The starting design is a nanobody (VHH) directed at bacterial ribosome-recycling factor, and it has no reliably predicted way of sitting on that target. All structures and effects on binding described here come from a prediction model, and none was measured in a laboratory.

Target sequence: MAYNLPQFKQSLKDVEEWLKKEFTGIRTGRATPAILDGVKVDAYGTEMPINQVANISVEDARMLRITPWDASQVKAIEKAIMVSDLGLSVSVDDKGLRVNFPELTSDRRAALIKIAKQKLEDARVTVRTEREKAIKDIDGQEKEKKISEDEKFRMKADLQKVLDDVISILDELFAKKEKEITE

Starting nanobody: EVQLVESGGGVVQPGGSLRLSCAASGFLFGIYDMYWYRQAAGIERELIASITSSGRTNYVDSVKGRFTISRDNSENTMYLQMNSLRAEDTGLYYCARPKSFSAPLSPDDLYWGQGTLVTVSS

Predicted starting complex, target first:
């Protein structure tokens, strides 16, 4: 693929957005509806996401409120959460269900930091690979005399500035996630 | 620009096999989840298989055990191996990529290929 700075910037932006999404999936003990996105409820003979059969709201830093549209679905929702093995506790009351997020242990926090660090490294490898492809193409264009030595130097300088900015952003995303996990 | 190009469709007898390919370009293939859909005449497109960026797969019941989705990130290509084909598998097969890293909720949340036709008839 021929080097194209706007496309290179977009590719690195896509890596940044990917890492943000991956970090959203790392559970930190704070109540967030997103952790339930993968939970399917057996509703009316079909599997449905919880948010299609209930309203999910944050009641507390460690508590979600689930209010089913149809009260007959309470047992199905409870079962779906319990079998999901998310480490959450569920209680039923007269308003629906409450999902409690227990505080993380020190061992669990260390495991989550390790997972987040691996995701950062995966992002850095992807960025490195895109850098190497771009450098190879720029060098090839100069070798074929499609660009001058001065143009090659400028293209590599522009490339490096974009890389440095993205690496800084990725490291900051990890630092924020690490802080979230340890607090 | 996101481009998805399906190939490998054709006419095959019941019980036969086909392998579909989806060549991807214009984006970092390896970080996206990818999907196969099919569309029978007069019916809306239906999801039949998915594969995450990490390679985890999911299938609808009607194709489990007969179809295998896979990907080769070094070739920017997704595949669908279709075995034990039945007449009801006839349709237009599309590969699709989500427009974001969130799970797609509707066809508007996806980029689509042009489709490749699979006809299962004796």
């Amino acid at each position: 693929m021929a080097y194209n700075l706007p496309q290179f910037k977009q590719s690195l932006k896509d890596v940044e957005e990917w890492l943000k999404k991956e970090f959203t999936g790392i559970r930190t003990g704070r109540a967030t509806p997103a952790i339930l996105d993968g939970v399917k409820v057996d509703a009316y003979g079909t599997e449905m996401p919880i948010n299609q059969v209930a309203n999910i709201s944050v009641e507390d830093a460690r508590m979600l409120r689930i209010t089913p549209w149809d009260a007959s679905q309470v047992k199905a929702i409870e079962k779906a959460i319990m079998v999901s093995d998310l480490g959450l506790s569920v209680s039923v009351d007269d308003k629906g269900l409450r999902v409690n997020f227990p505080e993380l242990t020190s061992d669990r926090r260390a495991a989550l930091i390790k997972i987040a660090k691996q995701k950062l490294e995966d992002a850095r490898v992807t960025v490195r690979t895109e850098r190497e492809k771009a450098i190879k193409d720029i060098d090839g264009q100069e070798k074929e005399k499609k660009i001058s030595e001065d143009e090659k130097f400028r293209m590599k300088a522009d490339l490096q500035k974009v890389l440095d900015d993205v690496i800084s952003i990725l490291d900051e995303l990890f630092a924020k996630k690490e802080k979230e996990i340890t607090e | 620009e996101v481009q998805l190009v399906e190939s490998g469709g054709g006419v095959v007898q019941p019980g036969g096999s086909l392998r579909l390919s989806c060549a991807a370009s214009g984006f970092l293939f390896g970080i996206y989840d990818m999907y196969w859909y099919r569309q029978a005449a007069g019916i809306e497109r239906e999801l039949i298989a998915s594969i995450t960026s990490s390679g985890r797969t999911n299938y609808v019941d009607s194709v489990k055990g007969r179809f295998t989705i896979s990907r080769d990130n070094s070739e920017n290509t997704m595949y669908l191996q279709m075995n034990s084909l039945r007449a009801e598998d006839t349709g237009l097969y599309y590969c699709a990529r989500p427009k974001s890293f969130s799970a797609p909720l509707s066809p508007d949340d996806l980029y689509w290929g042009q489709g490749t036709l699979v006809t299962v008839s004796s």

Residues are numbered sequentially along each chain, without an antibody numbering scheme. Each mutation is made in the nanobody, on the best design so far, called the current lead.

## Variant 1: Ser53 to Ile

Ser53 in CDR2, which has no assignable contacts yet, becomes isoleucine. The mutation is predicted to destabilize the complex and is dropped. Placement stays uncertain, so contacts cannot explain the result.

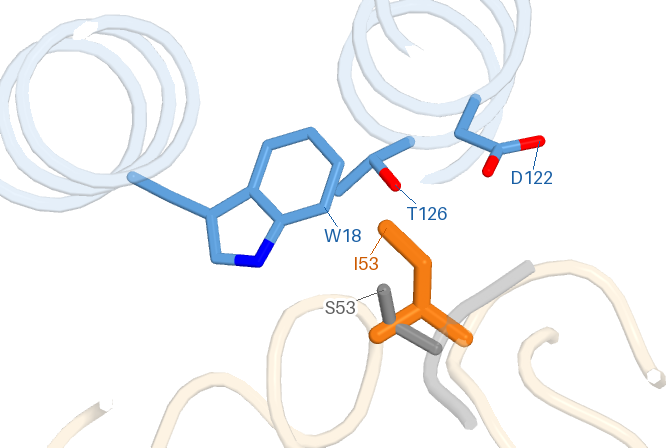
Ser53 to Ile near target Trp18, Asp122 and Thr126, with the old binder overlaid on the new pose, the old side chain gray, the new one orange and target residues blue. Dashes in these pictures mark polar contacts in a single prediction; only those that persist from model to model count as bonds in the text.

## Variant 2: Phe101 to Met

Flexible methionine replaces Phe101 in CDR3, whose partners are likewise undefined. A less stable complex is predicted, again with no dependable pose to interpret. The starting design remains the current lead.

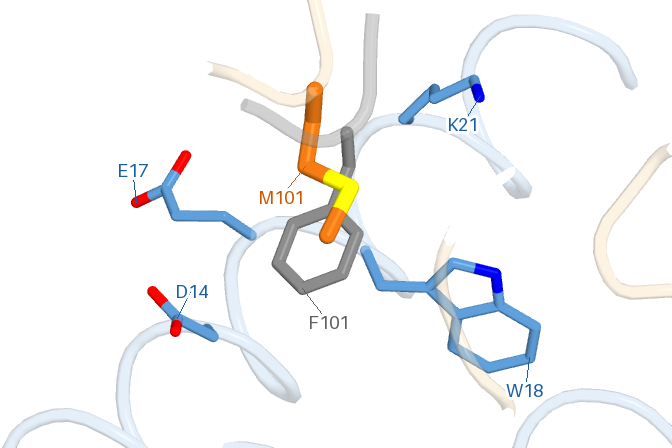
Phe101 to Met beside target Asp14, Glu17, Trp18 and Lys21.

## Variant 3: Gly30 to Lys

Gly30 in CDR1, with no side chain or established contact, becomes lysine. This is predicted to stabilize the complex and is carried forward. The nanobody now adopts a defined pose, with Lys30 lying against target Thr126 and hydrogen bonding to it, which may anchor the loop.

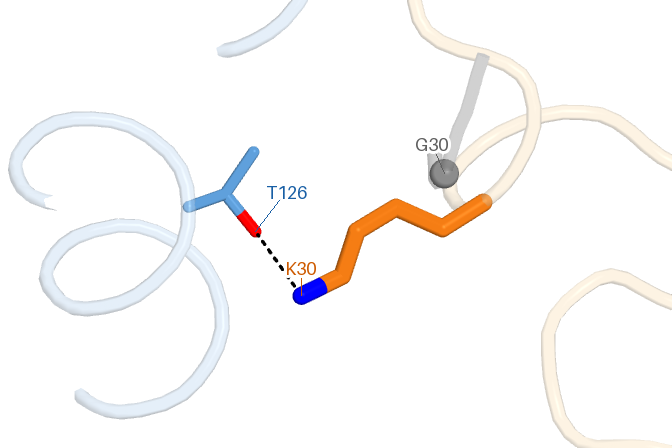
Gly30 to Lys beside target Thr126.

## Variant 4: Lys30 to Leu

Leucine replaces Lys30, the hydrogen bond partner of target Thr126. The predicted destabilization is large, and lysine stays. The defined pose disappears, suggesting that a purely hydrocarbon side chain cannot stand in for the polar contact.

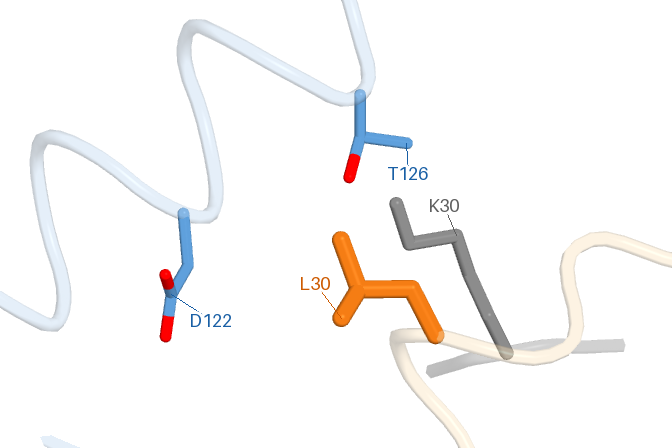
Lys30 to Leu near target Asp122 and Thr126.

## Variant 5: Lys30 to His

The same lysine, resting on and bonded to target Thr126, becomes histidine. The complex is predicted to gain stability, making this the current lead. His30 keeps both kinds of contact, and its less flexible side chain may provide them at a smaller cost in mobility.

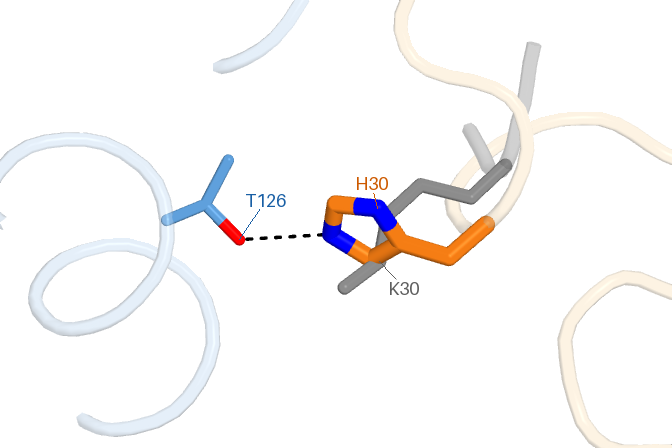
Lys30 to His beside target Thr126.

## Variant 6: Ile31 to Val

Ile31 in CDR1, which lies against target Asp14 and Trp18, is shortened by one carbon. This is predicted to destabilize the complex severely, so isoleucine is retained. The variant cannot be placed reliably, perhaps because valine leaves a gap beside the tryptophan ring.

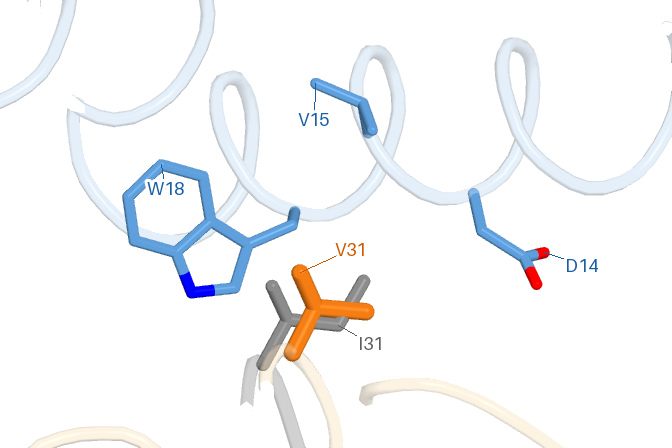
Ile31 to Val with target Asp14, Val15 and Trp18.

## Variant 7: Ser53 to Val

Valine takes the place of Ser53, which only grazes target Trp18. The model predicts a far less stable complex, and the mutation is set aside. No settled pose remains, possibly because a branched, nonpolar group is hard to accommodate here.

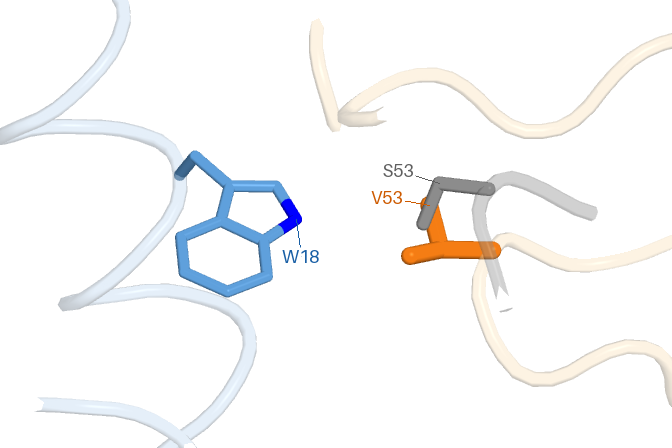
Ser53 to Val beside target Trp18.

## Variant 8: Leu28 to Ile

Leu28 in CDR1, touching target Ser11 and Glu130, becomes its isomer isoleucine. The mutation is predicted to stabilize the complex and joins His30 in the current lead. Ile28 keeps both neighbors and also reaches target Thr126. Branching closer to the backbone seems to fit these helical surfaces better.

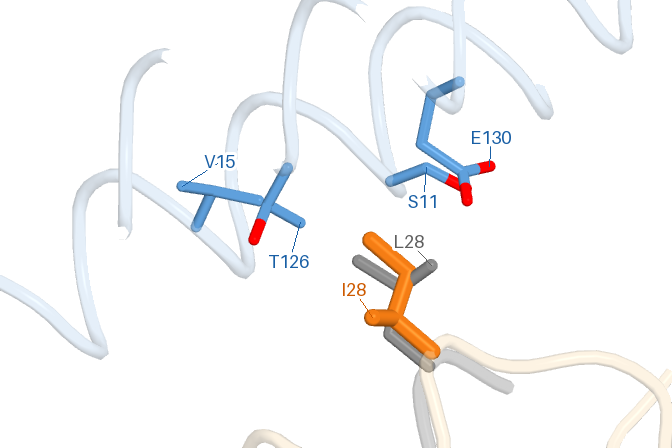
Leu28 to Ile among target Ser11, Val15, Thr126 and Glu130.

## Variant 9: Phe101 to Thr

Small, polar threonine replaces Phe101, which now spans target Asp14, Glu17, Trp18 and Lys21. Strong destabilization is predicted, and the current lead stands. Thr101 contacts only Trp18, including a hydrogen bond to its backbone. Elsewhere, nanobody Asp33 gains a salt bridge with target Lys21, and nanobody Ser53 a hydrogen bond to Trp18. These polar gains apparently cannot repay the lost nonpolar packing.

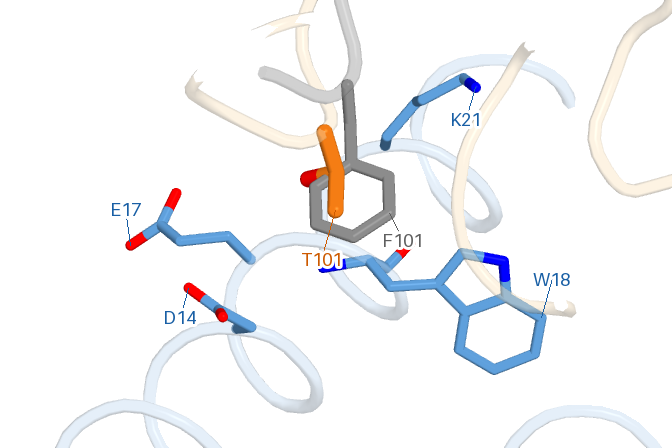
Phe101 to Thr with target Asp14, Glu17, Trp18 and Lys21.

## Variant 10: Ile28 to Pro

Ile28, nestled against target Ser11, Thr126 and Glu130, becomes proline. Predicted stability falls sharply, so isoleucine stays. The pose becomes uncertain. Proline restricts the backbone and has little reach, either of which could spoil the fit of CDR1.

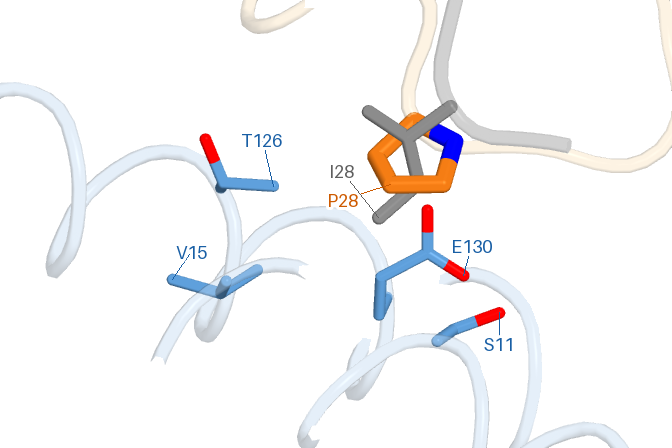
Ile28 to Pro among target Ser11, Val15, Thr126 and Glu130.

## Variant 11: Tyr32 to Met

Tyr32 in CDR1, which hydrogen bonds to target Asp14, becomes methionine. Predicted stability is about the same, and tyrosine is kept. Met32 makes no persistent target contact, while the Asp33 salt bridge to target Lys21 and the Ser53 bond to target Trp18 appear. The tyrosine's bond may be dispensable, or these gains may offset its loss.

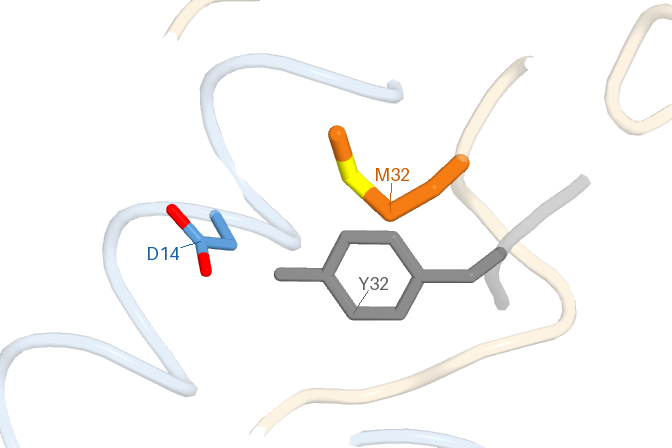
Tyr32 to Met near target Asp14.

## Variant 12: Ile28 to Phe

An aromatic ring replaces the Ile28 side chain at its contact with target Ser11, Thr126 and Glu130. This is predicted to destabilize the complex greatly and is not kept. The nanobody loses its defined position, plausibly because the ring is too large for the space.

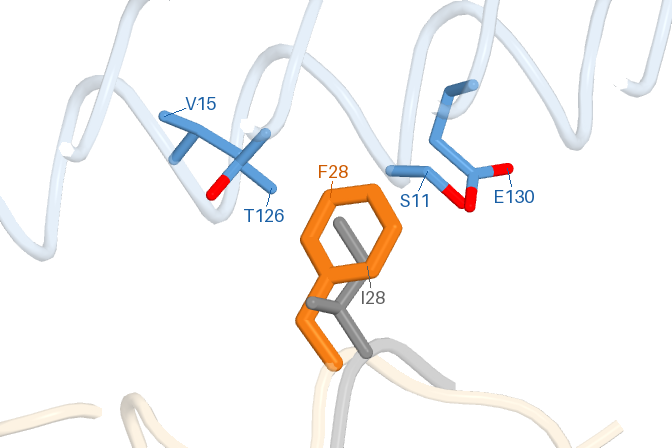
Ile28 to Phe with target Ser11, Val15, Thr126 and Glu130.

## Variant 13: Phe101 to Ile

Phe101, lying across target Asp14, Glu17, Trp18 and Lys21, becomes isoleucine. A more stable complex is predicted, and this variant becomes the current lead. Ile101 gives up Asp14 but keeps the other neighbors, while nanobody Asp33 pairs with Lys21 and nanobody Ser53 bonds to Trp18.

Threonine brought those same polar links, so they alone do not explain the gain. A compact, branched hydrophobe may allow them while preserving packing that threonine loses and flexible methionine might hold poorly.

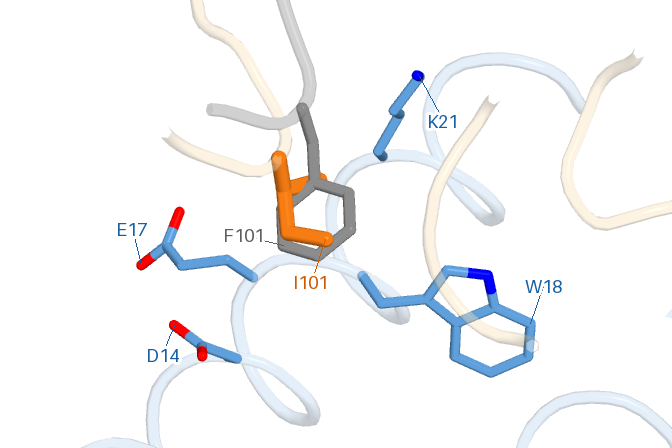
Phe101 to Ile beside target Asp14, Glu17, Trp18 and Lys21.

## Variant 14: Tyr32 to His

Histidine replaces Tyr32, still hydrogen bonded to target Asp14. The prediction shows essentially no change in stability, leaving the current lead in place. His32 both bonds to and rests against Asp14, and the backbones of nanobody Gly26 and Ile101 gain hydrogen bonds to target Gln7 and Glu17, respectively. Another polar ring seems an adequate substitute, though the extra contacts bring no clear benefit.

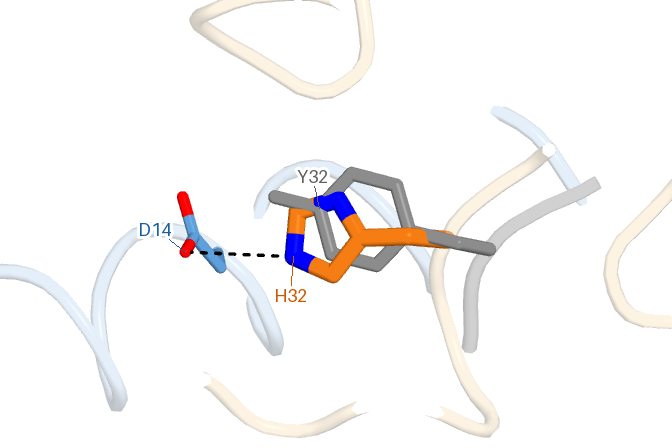
Tyr32 to His beside target Asp14.

## Variant 15: Tyr32 to Gly

Glycine removes the Tyr32 side chain that reaches target Asp14. The complex is predicted to be much less stable, and the mutation is discarded. Gly32 has no lasting target contact. Since methionine was tolerated without one in an earlier lead, lost bulk or a looser loop is a likelier cause than the missing bond alone.

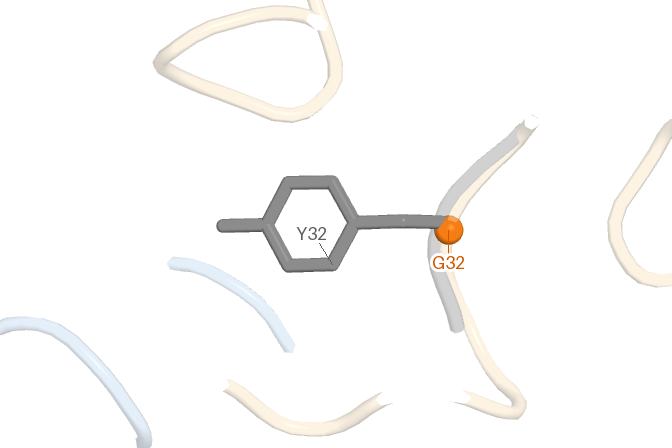
Tyr32 to Gly, with the old binder overlaid on the new pose and no target residue close enough to draw.

## Variant 16: Ser53 to Met

Ser53, now hydrogen bonded to target Trp18, becomes methionine. A large loss of stability is predicted, so serine remains. As with isoleucine and valine here, no reliable pose emerges, which suggests that the position needs a small or polar side chain.

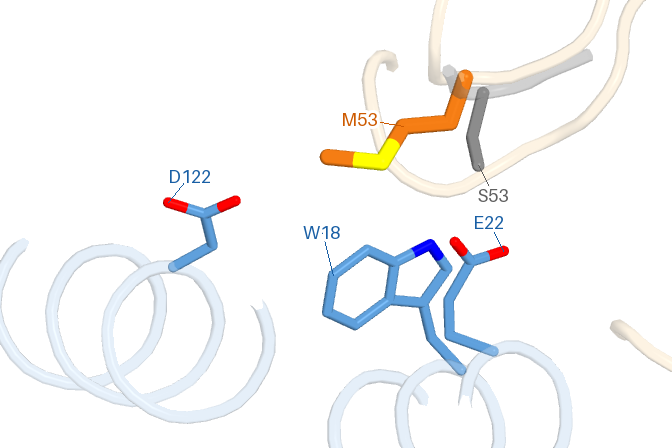
Ser53 to Met, overlaid on the earlier design's pose, near target Trp18, Glu22 and Asp122.

## Variant 17: Tyr32 to Asn

Tyr32, the partner of target Asp14, is exchanged for the shorter asparagine. This is predicted to destabilize the complex heavily and is left out. Asn32 holds no consistent target contact, and nanobody Ile101 loses its packing against target Trp18. Polarity without bulk appears insufficient to support the surrounding interface.

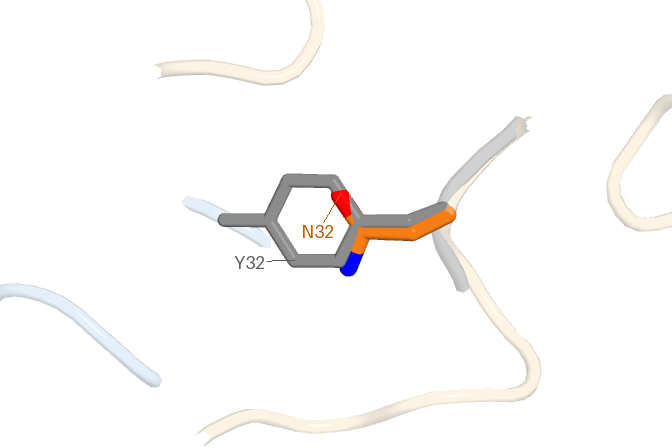
Tyr32 to Asn, with the old binder overlaid on the new pose and no target residue near enough to show.

## Variant 18: Ile31 to Tyr

Tyrosine replaces Ile31, which sits against target Asp14, Val15 and Trp18. Predicted stability drops steeply, and isoleucine is kept. Tyr31 retains those neighbors and adds packing and a hydrogen bond with target Thr126, while nanobody Tyr32 settles against Asp14. However, nanobody His30 loses both its contacts with Thr126, and nanobody Ser53 its bond to Trp18. The larger ring probably displaces interactions worth more than those it adds.

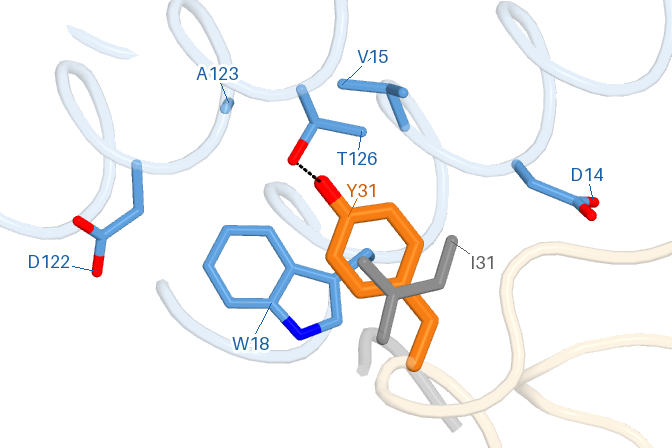
Ile31 to Tyr among target Asp14, Val15, Trp18, Asp122, Ala123 and Thr126.

## The resulting design and what the target favors

The best design is variant 13, which differs from the start by Leu28 to Ile, Gly30 to His (by way of lysine) and Phe101 to Ile. Its complex is predicted to be far more stable than the starting one, although the interface is modelled with only moderate confidence.

Final nanobody: EVQLVESGGGVVQPGGSLRLSCAASGFIFHIYDMYWYRQAAGIERELIASITSSGRTNYVDSVKGRFTISRDNSENTMYLQMNSLRAEDTGLYYCARPKSISAPLSPDDLYWGQGTLVTVSS

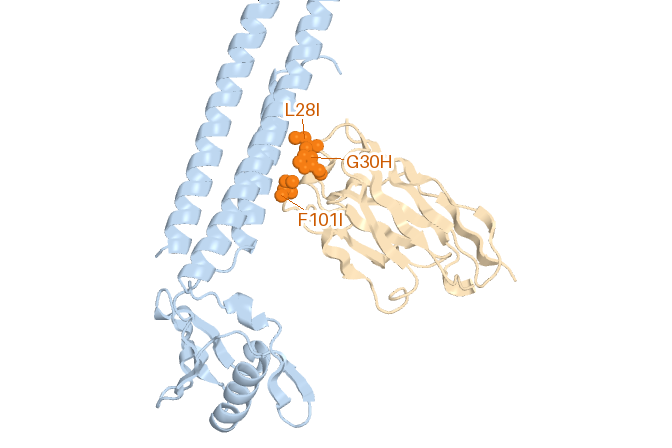
The whole final complex, with the target pale blue, the nanobody pale orange and side chains that differ from the start as orange spheres.

The predictions favor a binder that covers the helical surface around target Trp18 and Thr126 with closely sized aliphatic side chains. Isoleucine is the best residue tried at nanobody position 28 (against target Ser11, Thr126 and Glu130), position 31 (against Asp14, Val15 and Trp18) and position 101 (against Glu17, Trp18 and Lys21).

Around that packing, they favor a hydrogen bond partner for target Thr126 at position 30, with histidine ahead of lysine, and serine at 53 to bond with target Trp18. Position 32 appears to need bulk, with tyrosine, histidine and methionine all tolerated. Nanobody Asp33 forms a salt bridge with target Lys21, though no variant tests it directly.

The predictions argue against glycine or leucine at 30, proline or phenylalanine at 28, shrinking or enlarging Ile31, small residues at 32, larger hydrophobes at 53, and threonine or methionine at 101. They also give little reason to add a hydrogen bond at the expense of existing packing.